Scientist: The target is the polyhydroxyalkanoic acid system protein from Candidatus Accumulibacter: MSDINIRRQHGKTRADARSSAEHMASELKEEFDLDYAWNGDVMRFKRPGLTGELSLDDSEVTLHIHLGFLLFALKPTIEREVHRFFDENFPT

The starting nanobody, numbered sequentially along its chain: QVQLQESGGGLVQPGGSLRLSCAASGTSYGFAGAGWYRQAPGKERELVASIMDGGSTKYAESVEGRFTISRDNVKNTLYLQMNSLKPEDTAMYYCRDYLTNSWGQGTQVTVSS

The predicted pose of the binder on its target:
Amino acid sequence: MSDINIRRQHGKTRADARSSAEHMASELKEEFDLDYAWNGDVMRFKRPGLTGELSLDDSEVTLHIHLGFLLFALKPTIEREVHRFFDENFPT
Amino acid sequence: QVQLQESGGGLVQPGGSLRLSCAASGTSYGFAGAGWYRQAPGKERELVASIMDGGSTKYAESVEGRFTISRDNVKNTLYLQMNSLKPEDTAMYYCRDYLTNSWGQGTQVTVSS
């Protein structure tokens, strides 16, 4: 119910996709107060009311976000902003 | 980073009214979800009122019927209209923007007979 799931073909090398994901994460940290860390090709991120992970392979980027009590009523706004950051960093 | 600044606090007699404002700068979102909190001396900070995307509101039981939260996203301002004030409403009042996880520095409300 309070989850956002996005899967996209990234059309990049794995190295370029990782660079794009890192850039997106740094923007999200600055704008929304998210912390993030990599473990292999999985990035985990969190803040009060939000946890999530981003996974990379050779062809796809996958994002899963869980919204807790603080933010679940803001899901439409958050989903729109997540798509904006994805479009900027993984353009089609 | 969003910056939040509260205003409108002060000293008021029981039964009086105040309107608190919280101005947001550094945002392109306005207040998509926001709340007013208060902290009395020696107590934990508590939620007073919140307003969410779509206009849904919540109030602490102790203020329901007396306080009204509202916002103006053209002016990027969050409001708390406080009527029928009681001495137990005395506290530092803070606004919070949920999307950016930002807090203001607070404005003091003192209700004294």

Colleague: All structures and binding outcomes here come from a prediction model, with nothing measured in the lab.

Scientist: The first mutant is Y98→I, in CDR3. Y98 lies against the target's L70, and its backbone hydrogen-bonds to the target's R47. What happens?

Colleague: The predicted effect is negative, so the starting design remains the baseline. The model cannot place the mutant reliably. Isoleucine is hydrophobic too, but may cover L70 less well than a broad ring.

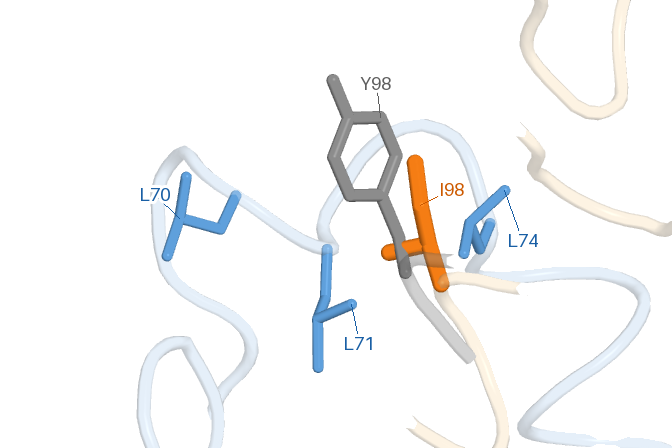
Y98→I near target L70, L71 and L74, with the old side chain gray, the new one orange and target residues blue. Only one of the repeated predictions is pictured each time, with dashes for its possible hydrogen bonds; some don't hold up in repeat predictions, and the text doesn't count them.

Scientist: What about D53→F with N101→V? D53, in CDR2, hydrogen-bonds to target T77. N101, in CDR3, hydrogen-bonds to target D33 and touches R47.

Colleague: That mutant is much less likely to bind, by the model, and has no dependable placement. Neither new side chain can hydrogen-bond, which may matter, but their effects can't be separated.

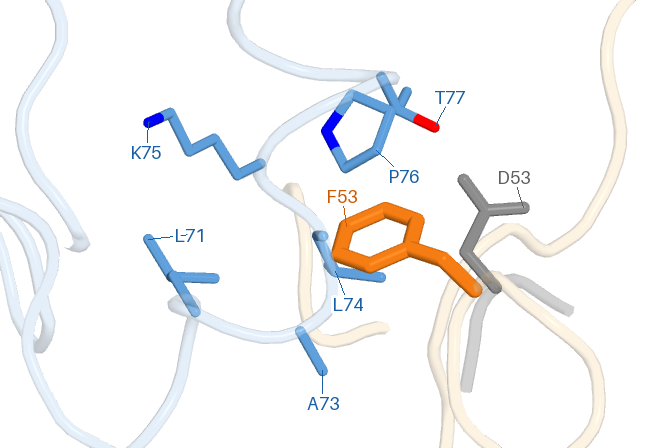
D53→F laid onto the earlier design's pose, near target A73, L74 and T77.

Scientist: And M52→Y in CDR2, where methionine rests against target A73?

Colleague: The predicted effect is positive, and this becomes the baseline. Tyrosine keeps the contact with A73 and adds target L74. Its ring probably covers more of that hydrophobic loop.

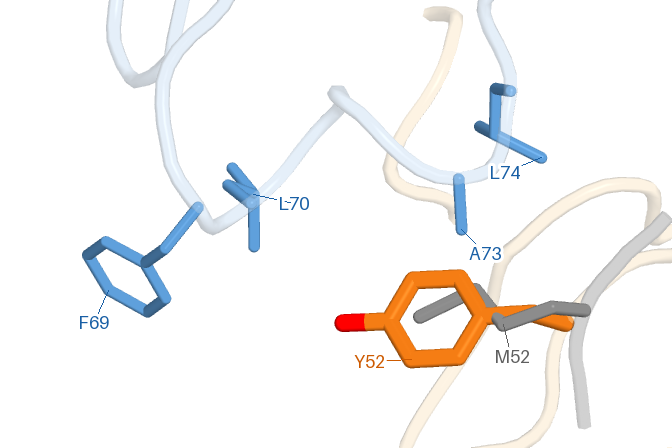
M52→Y beside target F69, L70, A73 and L74.

Scientist: Next is Y29→R, in CDR1. The tyrosine hydrogen-bonds to target E31 and leans on F32 and E81.

Colleague: By the model, this mutant is more likely to bind, so R29 joins Y52 in the baseline. Arginine forms salt bridges with both E31 and E81 while still touching F32, and binder Q1 gains a hydrogen bond to target E30. Pairing with two acids apparently outweighs the like charge of target R84 nearby.

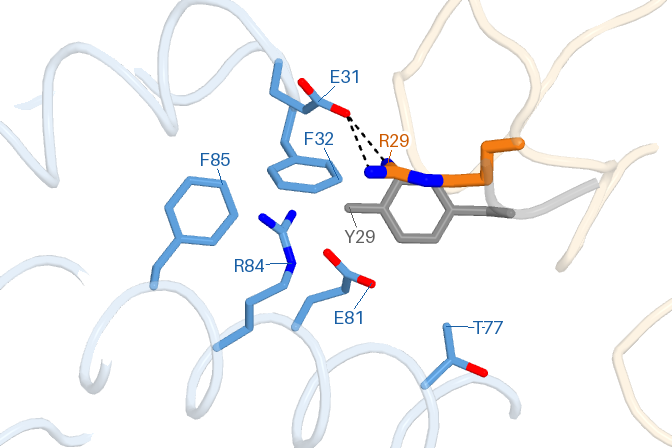
Y29→R among target E31, F32, E81 and R84.

Scientist: How does R96→D fare? That CDR3 arginine sits against target L70.

Colleague: The predicted effect is strongly negative, and the model finds no convincing arrangement for the pair. Aspartate is much shorter and oppositely charged, so it plausibly makes a poor neighbor for leucine.

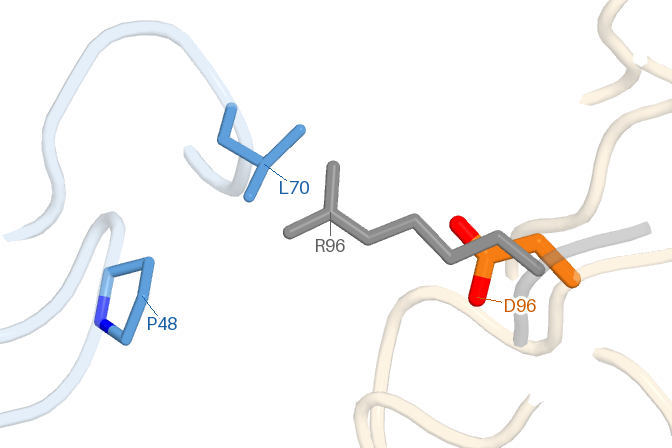
R96→D near target P48 and L70.

Scientist: Take Y52→G, at the tyrosine covering target A73 and L74.

Colleague: It is less likely to bind, by the model. Glycine only grazes A73 and loses L74. Binder A32 picks up contact with target T77, but that seemingly cannot make up for the missing ring.

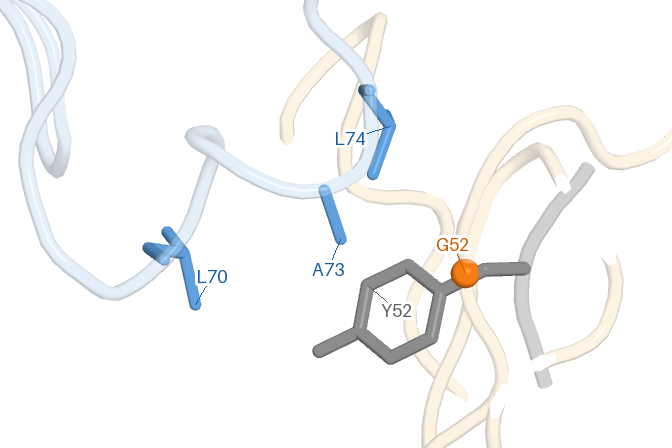
Y52→G beside target L70, A73 and L74.

Scientist: What does R96→M do to the position next to target L70?

Colleague: The predicted effect is negative. Methionine hardly reaches L70, and binder Q1 loses its hydrogen bond to target E30. A long hydrophobic side chain might seem suited to leucine, yet it doesn't reproduce arginine's contact.

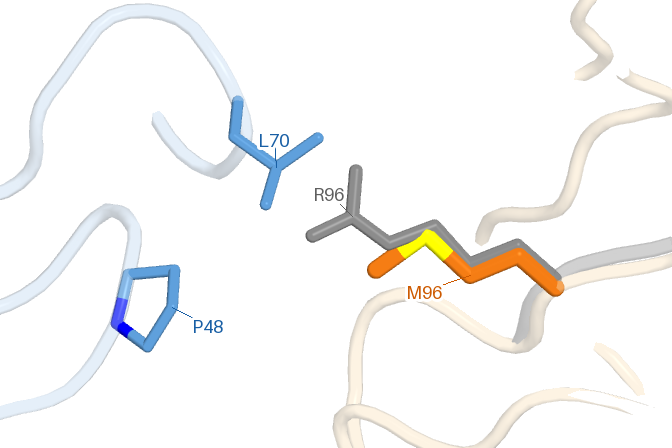
R96→M near target P48 and L70.

Scientist: And R96→Y, putting a ring where arginine meets target L70?

Colleague: By the model, this too is less likely to bind. Tyrosine merely brushes target R47 and L70. Binder D53 gains a salt bridge with target R80, while Q1 again loses its bond to E30. Arginine's reach or charge may matter here, though the contacts don't settle which.

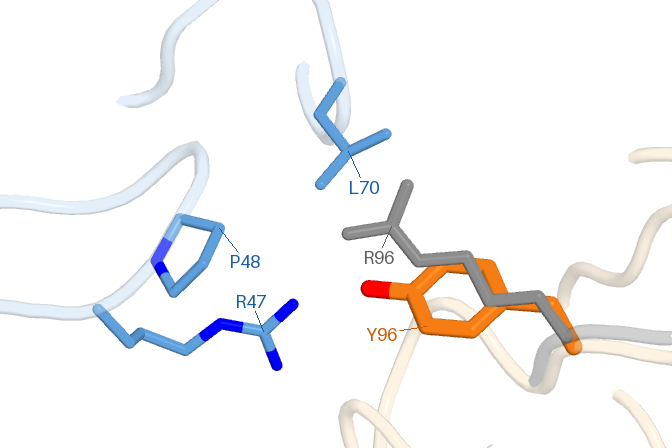
R96→Y near target R47, P48 and L70.

Scientist: Now N101→K. In the baseline, this asparagine hydrogen-bonds to target D33 and nestles against D33 and P48.

Colleague: The predicted effect is large and negative, with no reliable placement. Lysine could in principle pair with D33, but it may be too long for this spot, and it might bring a positive charge near target R47.

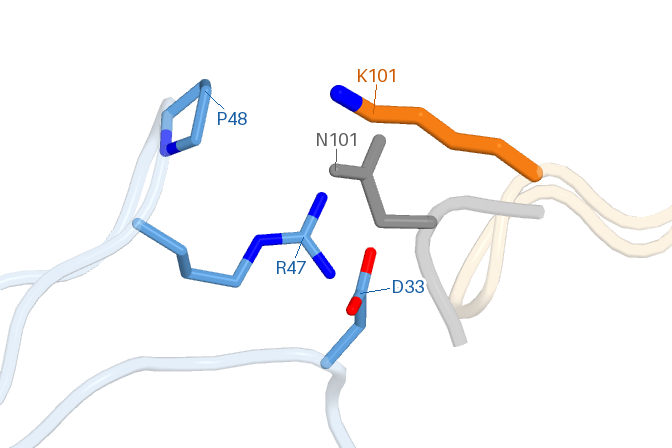
N101→K near target D33, R47 and P48.

Scientist: What about Y52→S, a small polar residue replacing the ring on target A73 and L74?

Colleague: The model makes it less likely to bind. Serine has only a faint contact with A73, although binder A32 now meets target T77 and binder D53 meets L74. As with glycine, the likely cost is lost coverage of the loop.

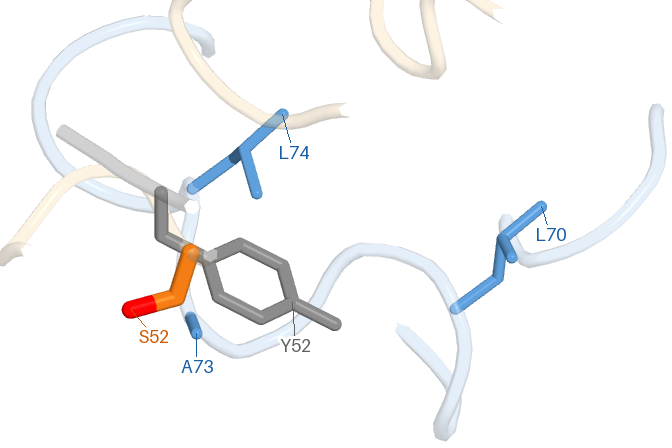
Y52→S beside target L70, A73 and L74.

Scientist: Consider Y98→E with L99→F. Both CDR3 residues hydrogen-bond to target R47 through their backbones. Y98 also touches target L70, and L99 touches target F32.

Colleague: This mutant is far less likely to bind, by the model, which cannot settle on a position for it. Glutamate may put a charge against L70, and phenylalanine may crowd F32. Either could disturb the backbone bonds.

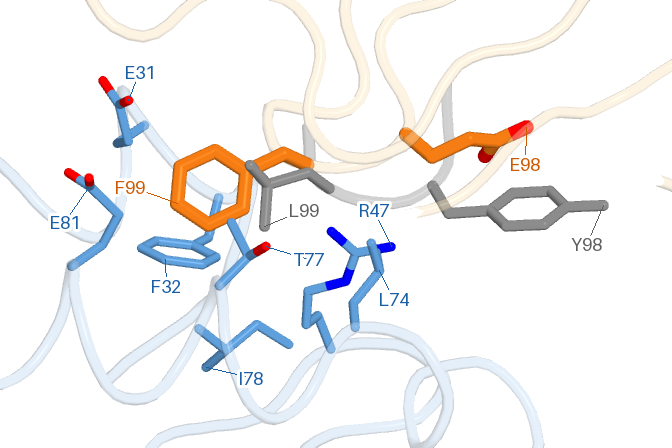
L99→F and Y98→E, with target F32, R47, L74 and I78 among the residues drawn.

Scientist: And Y52→I with D53→S? Y52 covers target A73 and L74, while D53 hydrogen-bonds to T77.

Colleague: The predicted effect is strongly negative. Isoleucine still contacts A73 and L74, and binder L99 gains contact with target T77, but serine only skims those three residues and makes no hydrogen bond. The lost ring, the lost bond or both could contribute, and the contacts don't fully explain so large a drop.

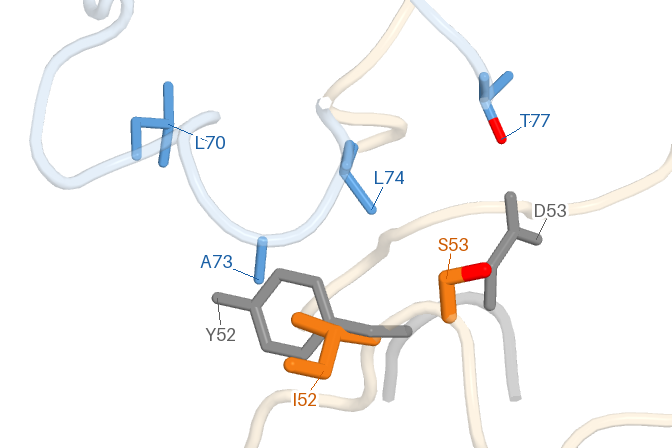
Y52→I and D53→S beside target L70, A73, L74 and T77.

Scientist: How about R29→I? The arginine bridges target E31 and E81, touches F32 and sits near R84.

Colleague: By the model, it is much less likely to bind, and its placement is uncertain. Isoleucine can form neither arginine's salt bridges nor the original tyrosine's hydrogen bond, so this acidic patch seems to need a polar partner.

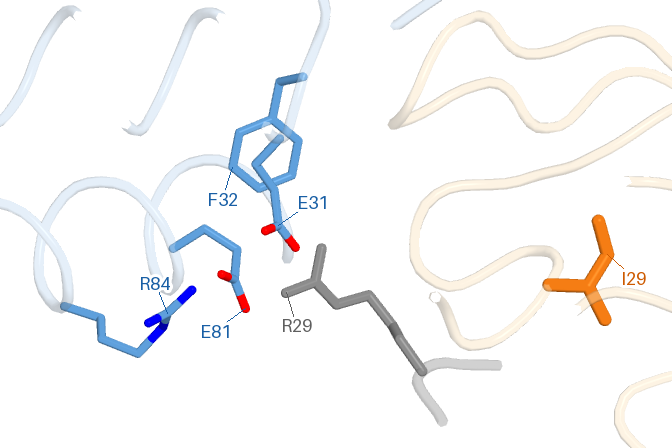
R29→I laid onto the earlier design's pose, near target E31, F32, E81 and R84.

Scientist: Next come A32→P in CDR1 and K58→N in CDR2. A32 lightly touches target L74 and T77, and K58 grazes target F69.

Colleague: The predicted effect is positive, and both changes enter the baseline. P32 only brushes L74, and N58 has no lasting target contact. Binder Y52 gains a hydrogen bond to the backbone of target L70, while the bonds from binder Q1 to E30 and D53 to T77 disappear. Proline may stiffen CDR1 and help seat the neighboring loops, but neither change can be credited alone.

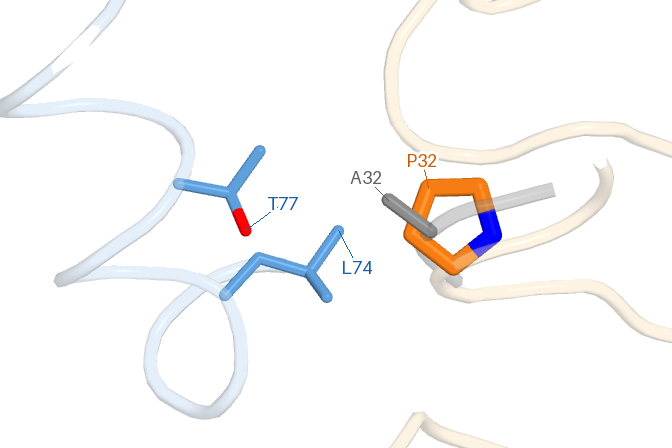
A32→P near target L74 and T77.

Scientist: Then Y52→R with N101→S? Y52 now bonds to target L70's backbone as well as covering A73 and L74. N101 hydrogen-bonds to target D33 and touches D33, R47 and P48.

Colleague: The predicted effect is heavily negative, without a trustworthy placement. Arginine brings charge to a hydrophobic loop, and serine may be too short to reach D33. Either or both could be responsible.

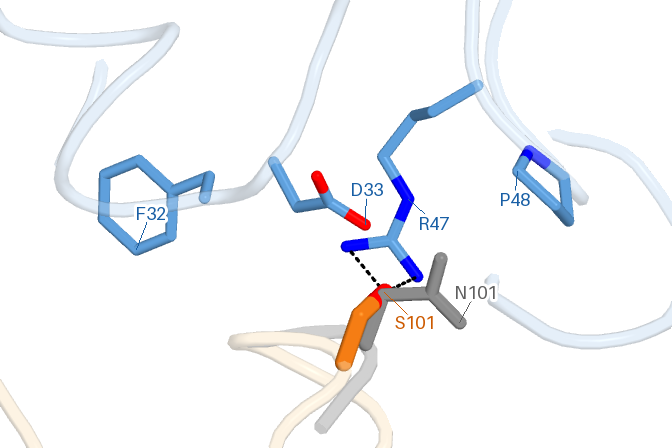
N101→S near target F32, D33, R47 and P48.

Scientist: What of Y52→W with Y98→I? Both tyrosines meet target L70, with Y52 also on A73 and L74, and Y98's backbone bonded to R47.

Colleague: The mutant is far less likely to bind, by the model, and cannot be placed with confidence. Tryptophan is bulkier and lacks tyrosine's hydroxyl. But Y98→I is unfavorable alone in the starting design, so tryptophan's share is unclear.

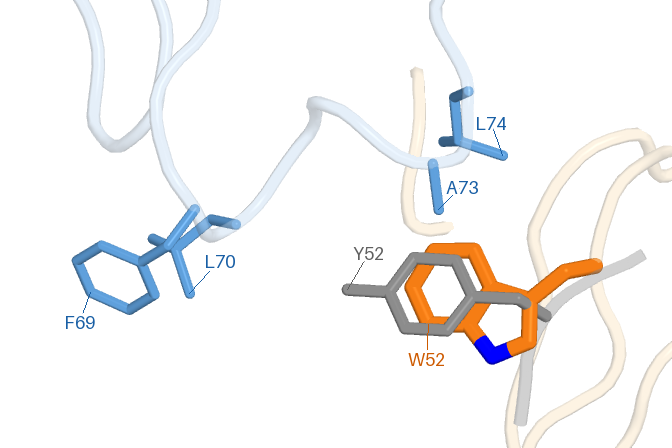
Y52→W beside target F69, L70, A73 and L74.

Scientist: And Y52→L with N101→K, replacing the tyrosine on target L70, A73 and L74 and the asparagine bonded to D33?

Colleague: Here the predicted effect is sharply negative, again with no clear binding position. Leucine cannot make a side-chain hydrogen bond, but N101→K alone causes a large drop in an earlier baseline, so this says little about leucine.

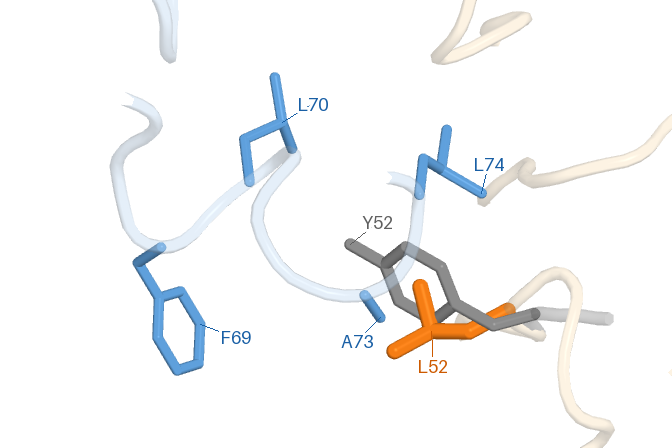
Y52→L laid onto the earlier design's pose, near target F69, L70, A73 and L74.

Scientist: Take S28→T with Y98→V. S28, in CDR1, has no consistent target contact. Y98 touches target L70 and bonds to R47 through its backbone.

Colleague: By the model, it is less likely to bind. T28 also stays clear of the target. Valine keeps the backbone bond and contacts target L70 and L71, while binder N101 loses touch with P48. The smaller side chain may shift CDR3, although a contribution from S28→T can't be excluded.

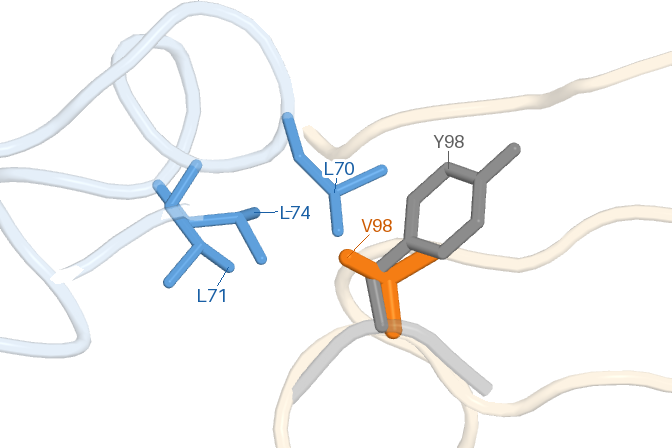
Y98→V near target L70, L71 and L74.

Scientist: What about F31→L? This binder phenylalanine, in CDR1, makes no regular contact with the target.

Colleague: The predicted effect is about neutral, and the baseline stays. Leucine makes no regular contact either, which probably explains the tolerance. Binder R29 sits closer against target F32 and E81, and binder P32 against L74, without a clear predicted benefit.

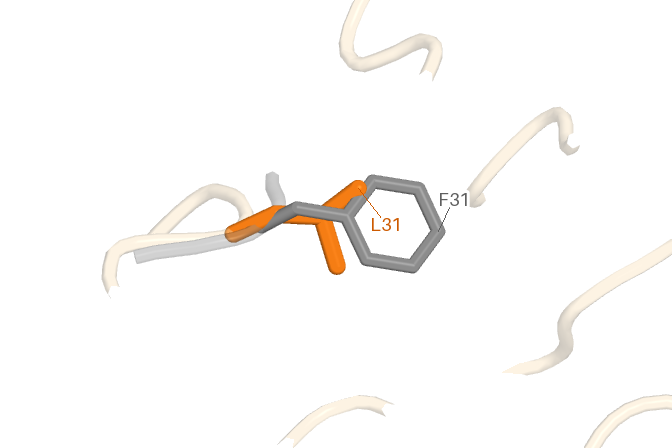
F31→L, with no target residue close enough to be drawn.

Scientist: So which design comes out best overall?

Colleague: The one carrying Y29→R, A32→P, M52→Y and K58→N. By the model it is far more likely to bind than the starting nanobody, though the predicted interface is only moderately confident. Its sequence is: QVQLQESGGGLVQPGGSLRLSCAASGTSRGFPGAGWYRQAPGKERELVASIYDGGSTNYAESVEGRFTISRDNVKNTLYLQMNSLKPEDTAMYYCRDYLTNSWGQGTQVTVSS

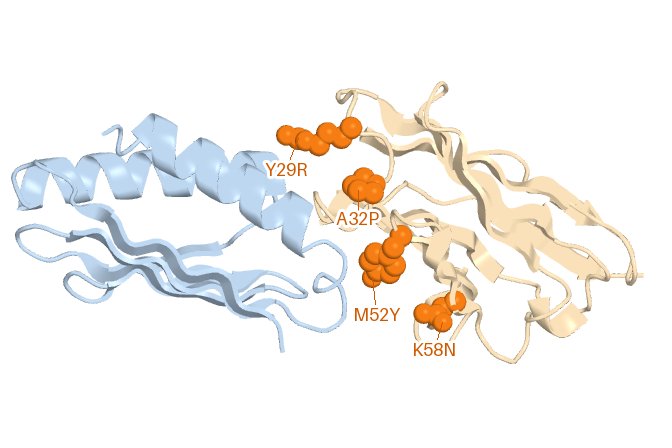
The final complex, with the target pale blue, the binder pale orange and side chains that differ from the start as orange spheres.

Scientist: What does this target want from a binder?

Colleague: The predictions favor a long, positive side chain at binder position 29, with arginine bridging target E31 and E81. At 52 they favor tyrosine, covering target A73 and L74 and hydrogen-bonding to L70's backbone. P32 and N58 are favored as a pair, perhaps indirectly.

In CDR3, they favor keeping arginine at 96 and tyrosine at 98, beside target L70. The backbones of Y98 and L99 hold target R47, and L99's hydrophobic side chain rests on target F32 and T77, though L99 is never changed alone. At 101, the compact, neutral asparagine is favored for its hydrogen bond to target D33.

The predictions argue against isoleucine at 29, tiny residues at 52, aspartate, methionine or tyrosine at 96, branched aliphatic residues at 98 and lysine at 101. Even beside the target's hydrophobic loop, a greasy side chain alone seems insufficient, and shape and polar partners appear to count as well.